# Point mutations in a minibinder against a RelE/ParE family toxin

The target is a type II toxin-antitoxin system RelE/ParE family toxin from an unclassified Bradyrhizobium.

Target sequence: MMVEYAASARRDLEGIAAYYRIASGAEVAKLASEHLRHVIDLIAKNPRIGRVVAGRPQVRAFVVPNYPYKLFYRERDNATEILRIYHTSRRPF

Starting binder sequence: MSALKELLELQIRIMEGLSESQKSPEIKEVYKKVKEAYKKATGDEVTDEEADLVQNAIELINEARQ

Predicted structure:
């Protein structure tokens, strides 16, 4: 299934990469970005692997292995749309 | 391999690599459930129970590795 990114999700990804580059260096930032892409690809292969978000039945959330992030996404007819990527200790907006 | 089976396998591998101090009773219990789910998973349709199990395992492992 195709993957689409909301504008806010693209900004979230850029912010995460920038954070790791500043805090831990370019190699760590690259590994984090590659891991997030792999997880997103797994979600696109089977979007039902995430939990349905309470009060938002078309939205699912997926906790990322080994990183403190949660992906929010929804299914569309021909794509999985990535909505947001939040740090697990932060409130979803 | 399906996304579900790939995720289950990943969790199995990570849990087998944990130190004894990281293997809480909760992790030992979820390990058994994840291994059983891996053997039974078809991969074509993921149930809510399977999704919840994967997410619970990931949360427990992330917490143990902090």
């Amino acid at each position: 299934m195709m993957v689409e990114y909301a504008a806010s999700a693209r900004r979230d990804l850029e912010g995460i990469a920038a954070y790791y580059r500043i805090a831990s260096g370019a190699e760590v930032a690259k590994l984090a970005s590659e891991h997030l892409r792999h997880v997103i690809d797994l979600i696109a292969k089977n979007p039902r692997i995430g939990r349905v978000v309470a009060g938002r039945p078309q939205v699912r959330a997926f906790v990322v292995p080994n990183y403190p992030y949660k992906l929010f996404y929804r299914e569309r007819d021909n794509a999985t749309e990535i909505l947001r990527i939040y740090h697990t200790s932060r409130r979803p907006f | 391999m399906s996304a579900l089976k790939e995720l289950l396998e990943l969790q199995i591998r990570i849990m087998e690599g944990l130190s004894e101090s990281q293997k809480s009773p909760e992790i030992k219990e979820v390990y058994k459930k994840v291994k059983e789910a891996y053997k039974k998973a078809t991969g074509d349709e993921v149930t809510d129970e399977e999704a919840d199990l994967v997410q619970n395992a990931i949360e427990l492992i992330n917490e143990a590795r902090q």

Every structure and binding outcome here is predicted by computation; none is measured.

## 1. Binder position 4, helix 1

Mutating leucine 4 to phenylalanine leaves the ranking about where it was. Leu4 only grazes the target's Ile49, whereas the larger ring rests against it. Nearby, binder Leu7 loses contact with target Leu42, so gains and losses may cancel. The starting design remains the current lead.

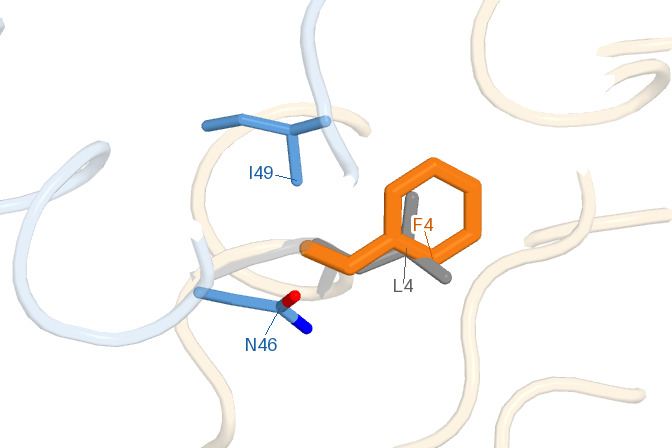
Leucine 4 to phenylalanine, with the old side chain in gray, the new one in orange, and target Asn46 and Ile49 in blue. These views use one predicted model apiece and draw its polar contacts as dashes; the text counts only contacts that most of the models share.

## 2. Binder position 9, helix 1

The glutamate 9 to serine mutant scores level with the current lead. Neither side chain keeps in contact with the target, which probably explains why the charge is dispensable. Glu9 stays.

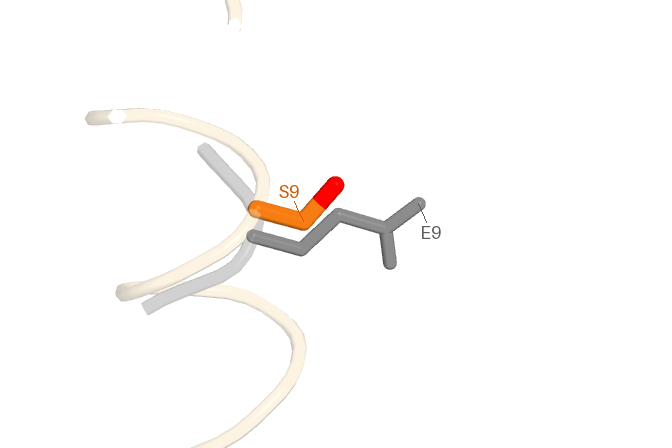
Glutamate 9 to serine, with no target residue near enough to draw.

## 3. Binder position 65, helix 3

Changing arginine 65 to valine makes little difference to predicted binding. Arg65 hydrogen-bonds to target Asn66, while the short valine finds no partner. That bond may be worth little, or a new salt bridge from binder Asp48 to target Arg48 may compensate. The mutation is not kept.

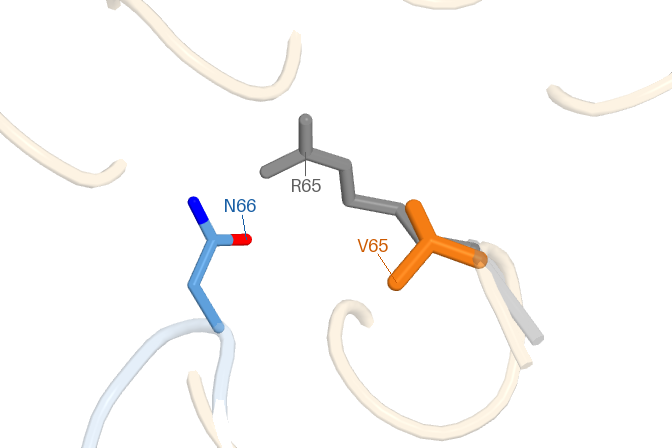
Arginine 65 to valine, beside target Asn66.

## 4. Binder position 46, loop before helix 3

With valine 46 to tryptophan, the modelled interface deteriorates sharply. Val46 nestles against target Asn46, Arg48 and Ile49. Tryptophan keeps the latter two and adds a backbone hydrogen bond to Arg48, but binder Ala3, Glu6 and Leu7 all lose contact with target Leu42. The bulky indole seems to shift the binder at the expense of helix 1, and Val46 stays.

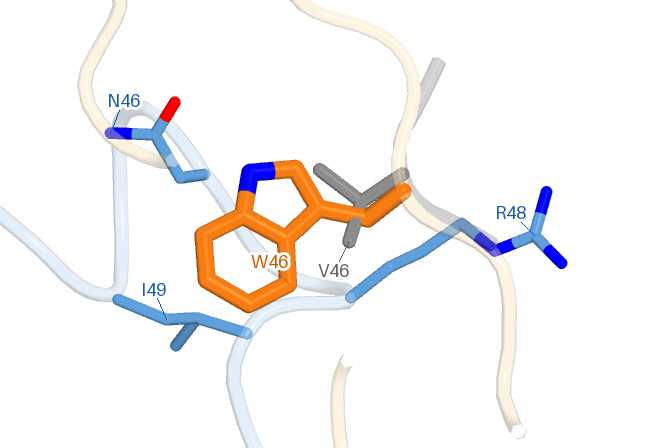
Valine 46 to tryptophan, with target Asn46, Arg48 and Ile49.

## 5. Binder position 44, loop before helix 3

Aspartate 44 to glutamine ranks alongside the current lead. Both residues merely brush target Asn46, suggesting that charge matters little here. Neighbouring binder Glu45 gains a salt bridge to target Arg48 without evident benefit, and the mutant is set aside.

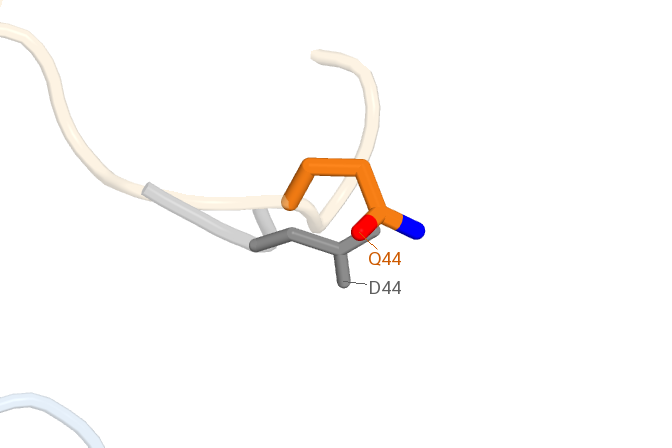
Aspartate 44 to glutamine, with no target residue within drawing range.

## 6. Binder position 27, helix 2

Predicted binding holds steady on mutating isoleucine 27 to methionine. Neither residue engages the target, and an exchange of hydrophobic side chains away from the interface appears to be tolerated. The current lead keeps Ile27.

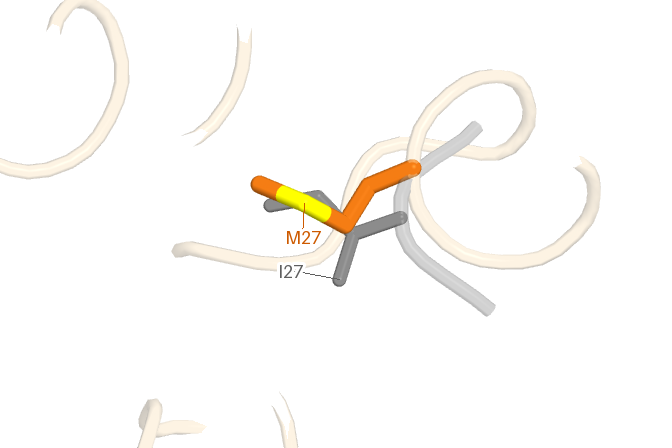
Isoleucine 27 to methionine, with no target residue close enough to show.

## 7. Binder position 3, helix 1

The alanine 3 to methionine mutant scores far below the current lead. Ala3 sits against target Leu42. Methionine keeps that contact and reaches target Asn46, while binder Glu6 comes away from Leu42. The site may have room only for a small side chain, though the contacts alone do not account for so large a drop. Ala3 is retained.

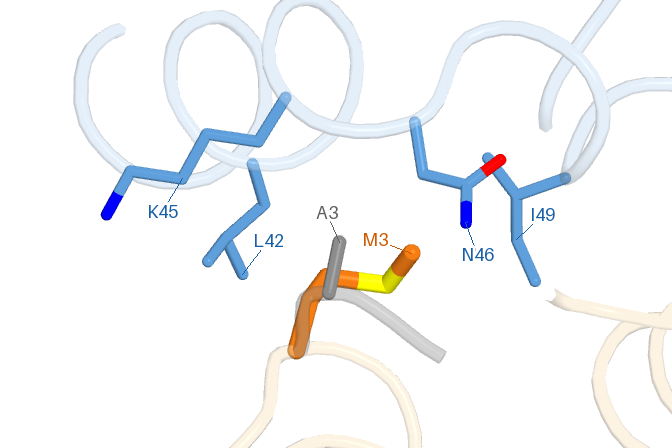
Alanine 3 to methionine, among target Leu42, Lys45, Asn46 and Ile49.

## 8. Binder position 54, helix 3

Valine 54 to leucine is predicted to boost binding. Val54 makes no lasting contact with the target, but leucine, longer by a carbon, reaches the ring of target Phe62. Covering more of this hydrophobic surface is the likely benefit. Elsewhere, binder Asp48 pairs with target Arg48 and binder Asn62 bonds to the backbone of target Tyr67, although binder Leu7 leaves target Ile49. This mutant becomes the current lead.

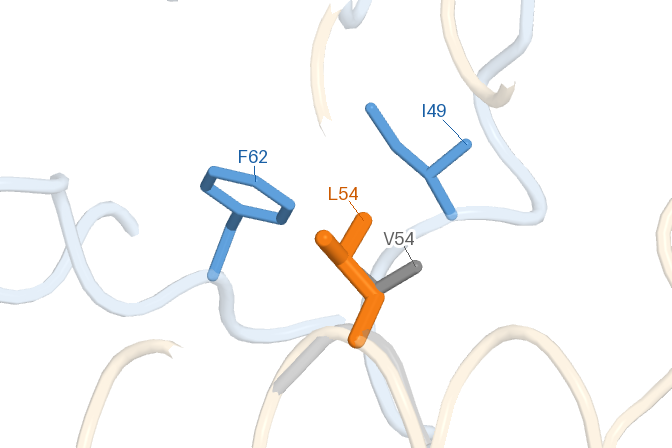
Valine 54 to leucine, with target Ile49 and Phe62.

## 9. Binder position 6, helix 1

Mutating glutamate 6 to phenylalanine sends the design much lower in the ranking. Glu6 lies against target Leu42 and hydrogen-bonds to target His38. The ring preserves only the Leu42 contact, and binder Leu10 also parts from target Pro65. A flexible side chain with a polar tip probably suits this partly polar surface better, and Glu6 stays.

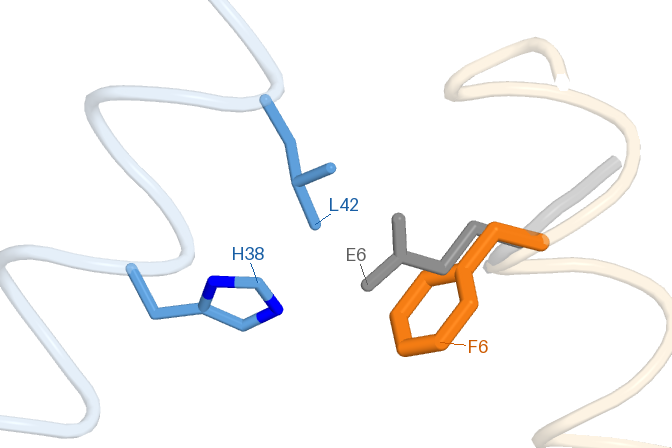
Glutamate 6 to phenylalanine, next to target His38 and Leu42.

## 10. Binder position 59, helix 3

Glutamate 59 to aspartate is predicted to diminish binding greatly. Both acids form a salt bridge with target Arg51, but only the longer glutamate also lies against target Val63. Binder Asn62 additionally loses its hydrogen bonds to the backbone of target Val64 and Tyr67. With charge unchanged, reach appears to be what matters. The mutation is dropped.

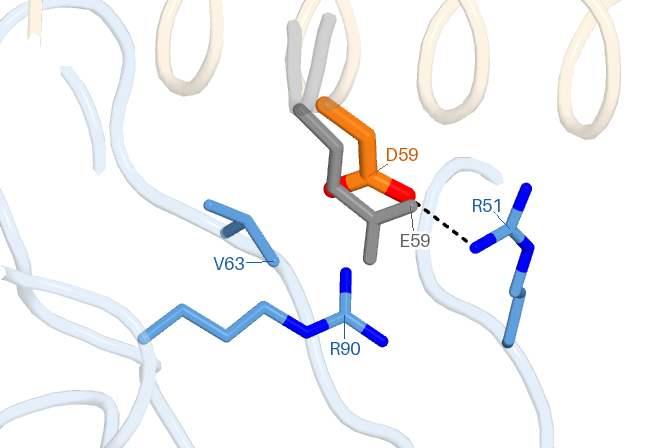
Glutamate 59 to aspartate, with target Arg51, Val63 and Arg90.

## 11. Binder position 60, helix 3

With leucine 60 to lysine, the modelled interface improves. Neither residue holds a target contact, so the effect is presumably indirect, perhaps because lysine better suits a solvent-facing position. Helix 1 adjusts: binder Glu6 trades its bond to target His38 for a salt bridge with target Lys45, and binder Leu7 and Leu10 meet target Ile49 and His35, respectively. The mutant, carrying both Leu54 and Lys60, is now the current lead.

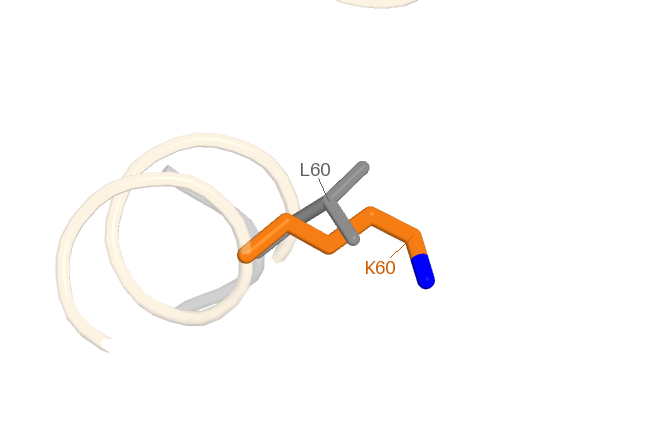
Leucine 60 to lysine, with no target residue near enough to appear.

## 12. Binder position 58, helix 3

The isoleucine 58 to leucine mutant ranks far lower than the current lead. Both isomers touch target Phe62, Val63 and Pro65. On helix 1, however, binder Glu6 loses its salt bridge, and binder Leu10 and Ile14 separate from target His35 and Pro65, respectively. Isoleucine's branching may help seat both helices against the target, and Ile58 is kept.

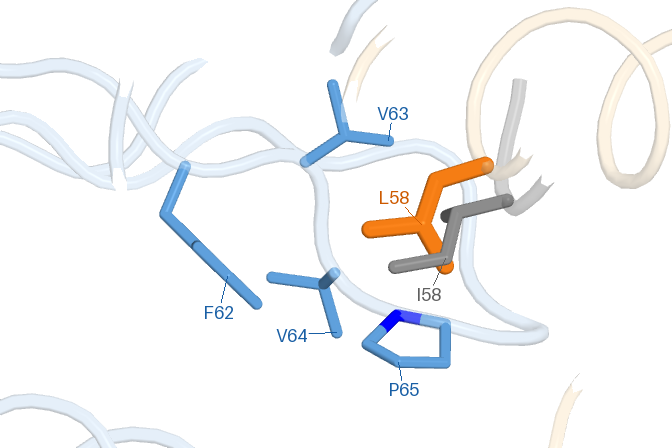
Isoleucine 58 to leucine, with target Phe62, Val63, Val64 and Pro65.

## 13. Binder position 4, helix 1

Leucine 4 to glutamate scores far below the current lead. Leu4 only skims target Ile49, and the mutant cannot be placed reliably on the target, so its contacts are unknown. Since phenylalanine is tolerated here in the starting design, the trouble may be a charge in hydrophobic surroundings, disturbing either the binder's fold or its docking. Leu4 remains.

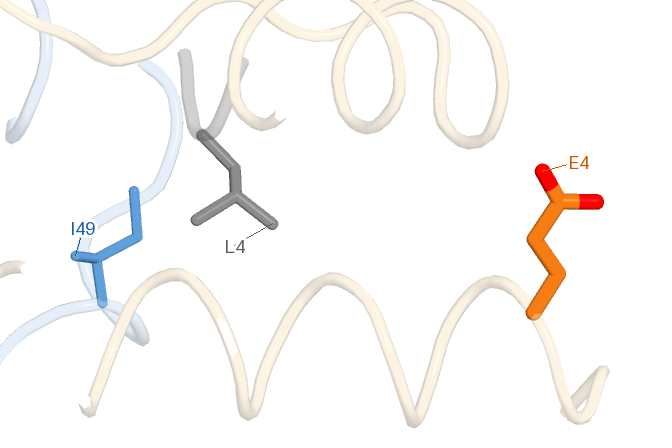
Leucine 4 to glutamate, overlaid on the earlier design's pose near target Ile49.

## 14. Binder position 7, helix 1

On mutating leucine 7 to tryptophan, the modelled interface deteriorates badly. Leu7 fits a hydrophobic patch formed by target Leu42, Ile49 and Phe62. Tryptophan retains these and extends to target Pro65, but binder Glu6 loses target Leu42 and Lys45, and binder Leu10 loses target His35. The indole probably overfills the site and displaces its neighbours. It is not carried forward.

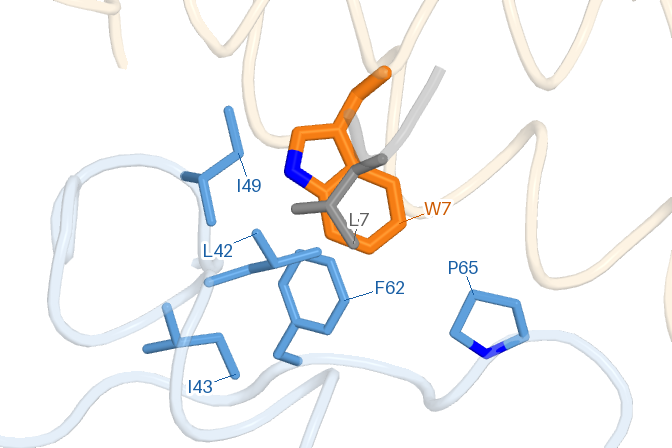
Leucine 7 to tryptophan, among target Leu42, Ile43, Ile49, Phe62 and Pro65.

## 15. Binder position 62, helix 3

Changing asparagine 62 to leucine is predicted to diminish binding. The Asn62 amide hydrogen-bonds to the backbone of target Val64, Asn66 and Tyr67. Leucine is similar in size and leans on Asn66 and Tyr67, but its side chain cannot make those bonds, likely leaving polar backbone groups unsatisfied. Asn62 stays.

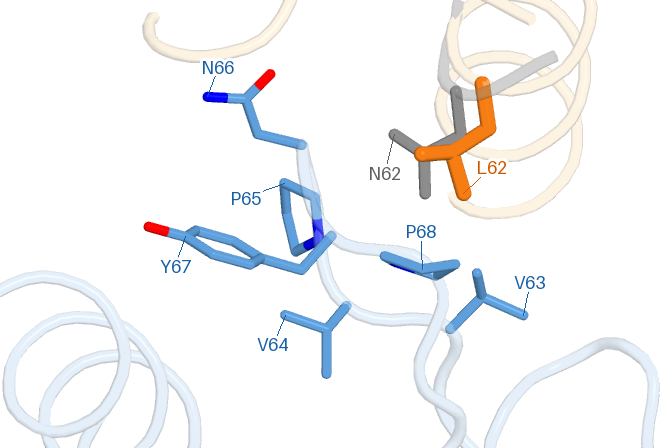
Asparagine 62 to leucine, along the target stretch from Val63 to Pro68.

## 16. Binder position 14, helix 1

Isoleucine 14 to asparagine scores on a par with the current lead. Ile14 rests against target Pro65 and Asn66, whereas asparagine hydrogen-bonds to Asn66. This edge of the interface seems to accept either kind of contact, and the current lead is unchanged.

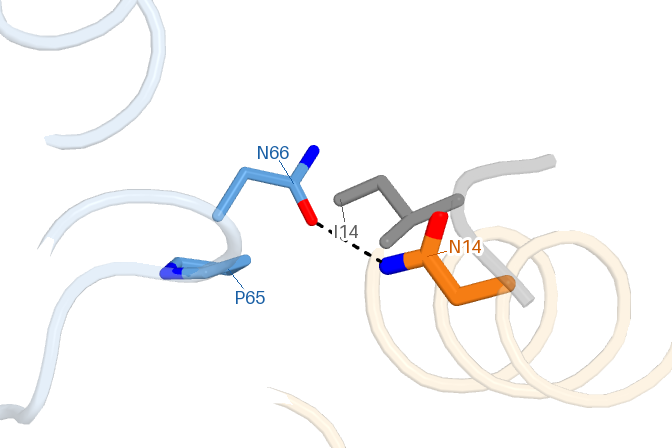
Isoleucine 14 to asparagine, beside target Pro65 and Asn66.

## 17. Binder position 52, helix 3

The ranking hardly moves with aspartate 52 to glutamate. Either acid forms the salt bridge to target Arg51. Length appears less important here than at binder position 59, where the side chain also meets target Val63. Asp52 is retained.

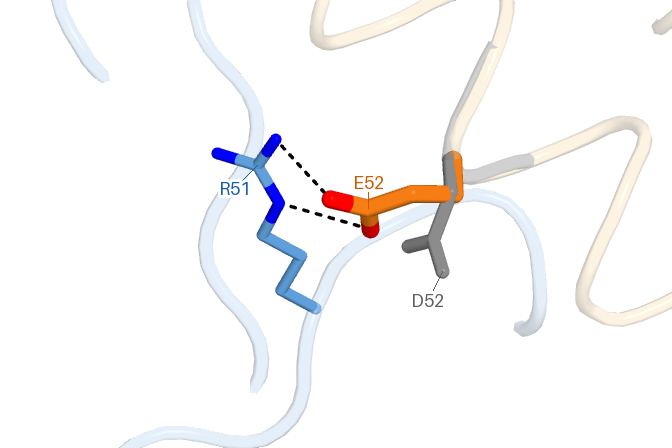
Aspartate 52 to glutamate, with target Arg51.

## 18. Binder position 11, helix 1

The glutamine 11 to aspartate mutant ranks lower than the current lead. Gln11 has a glancing contact with target Pro65 that aspartate lacks, and binder Leu10 and Ile14 lose target His35 and Pro65, respectively. A short, charged residue with low helix propensity may unsettle this stretch. Gln11 stays.

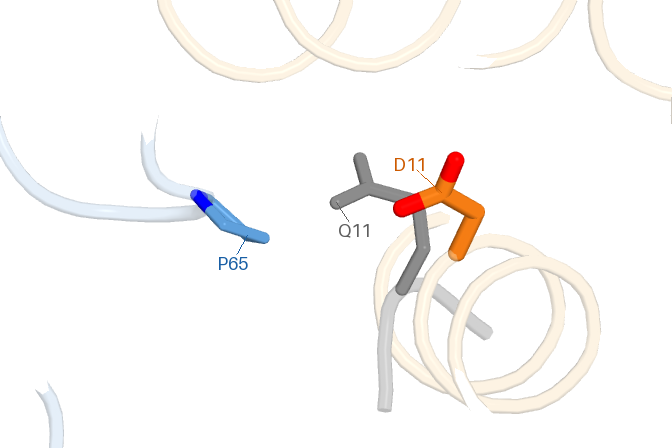
Glutamine 11 to aspartate, near target Pro65.

## The final design and what the target wants

The best design overall carries valine 54 to leucine and leucine 60 to lysine. It ranks far higher than the starting design, and its interface is predicted with confidence.

Final binder sequence: MSALKELLELQIRIMEGLSESQKSPEIKEVYKKVKEAYKKATGDEVTDEEADLLQNAIEKINEARQ

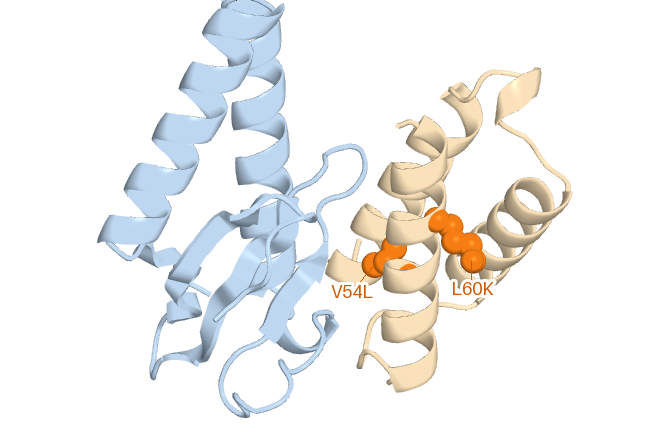
The final complex, with the target in pale blue, the binder in pale orange and the side chains that differ from the start as orange spheres.

The predictions favor closely fitted aliphatic side chains over the target's Leu42, Ile49, Phe62, Val63 and Pro65. On the binder, that means a small Ala3, medium-sized Leu7 and Val46, a leucine at 54 to reach target Phe62, and isoleucine in preference to leucine at 58. Binder Leu10 and Ala51 also line this surface but are untested.

Around that patch, the models favor polar partners. Binder Glu6 spans target Leu42 and Lys45, and binder Asn62 bonds to the backbone of the target's loop. Target Arg51 pairs with either acid at binder position 52 and with the longer glutamate at 59. Binder Gln55 and Asn56, also untested, add hydrogen bonds to target Val63 and Arg51, respectively. Away from the interface, lysine is preferred to leucine at 60, while binder positions 9, 14, 27, 44 and 65 tolerate the substitutions tried.

The predictions disfavor extra bulk at binder positions 3, 7 and 46, hydrophobic replacements at 6 and 62, a shorter acid at 59, and acidic residues at 4 and 11. A larger side chain that adds contacts of its own can still lower predicted binding, especially when helix 1 loses contacts in return.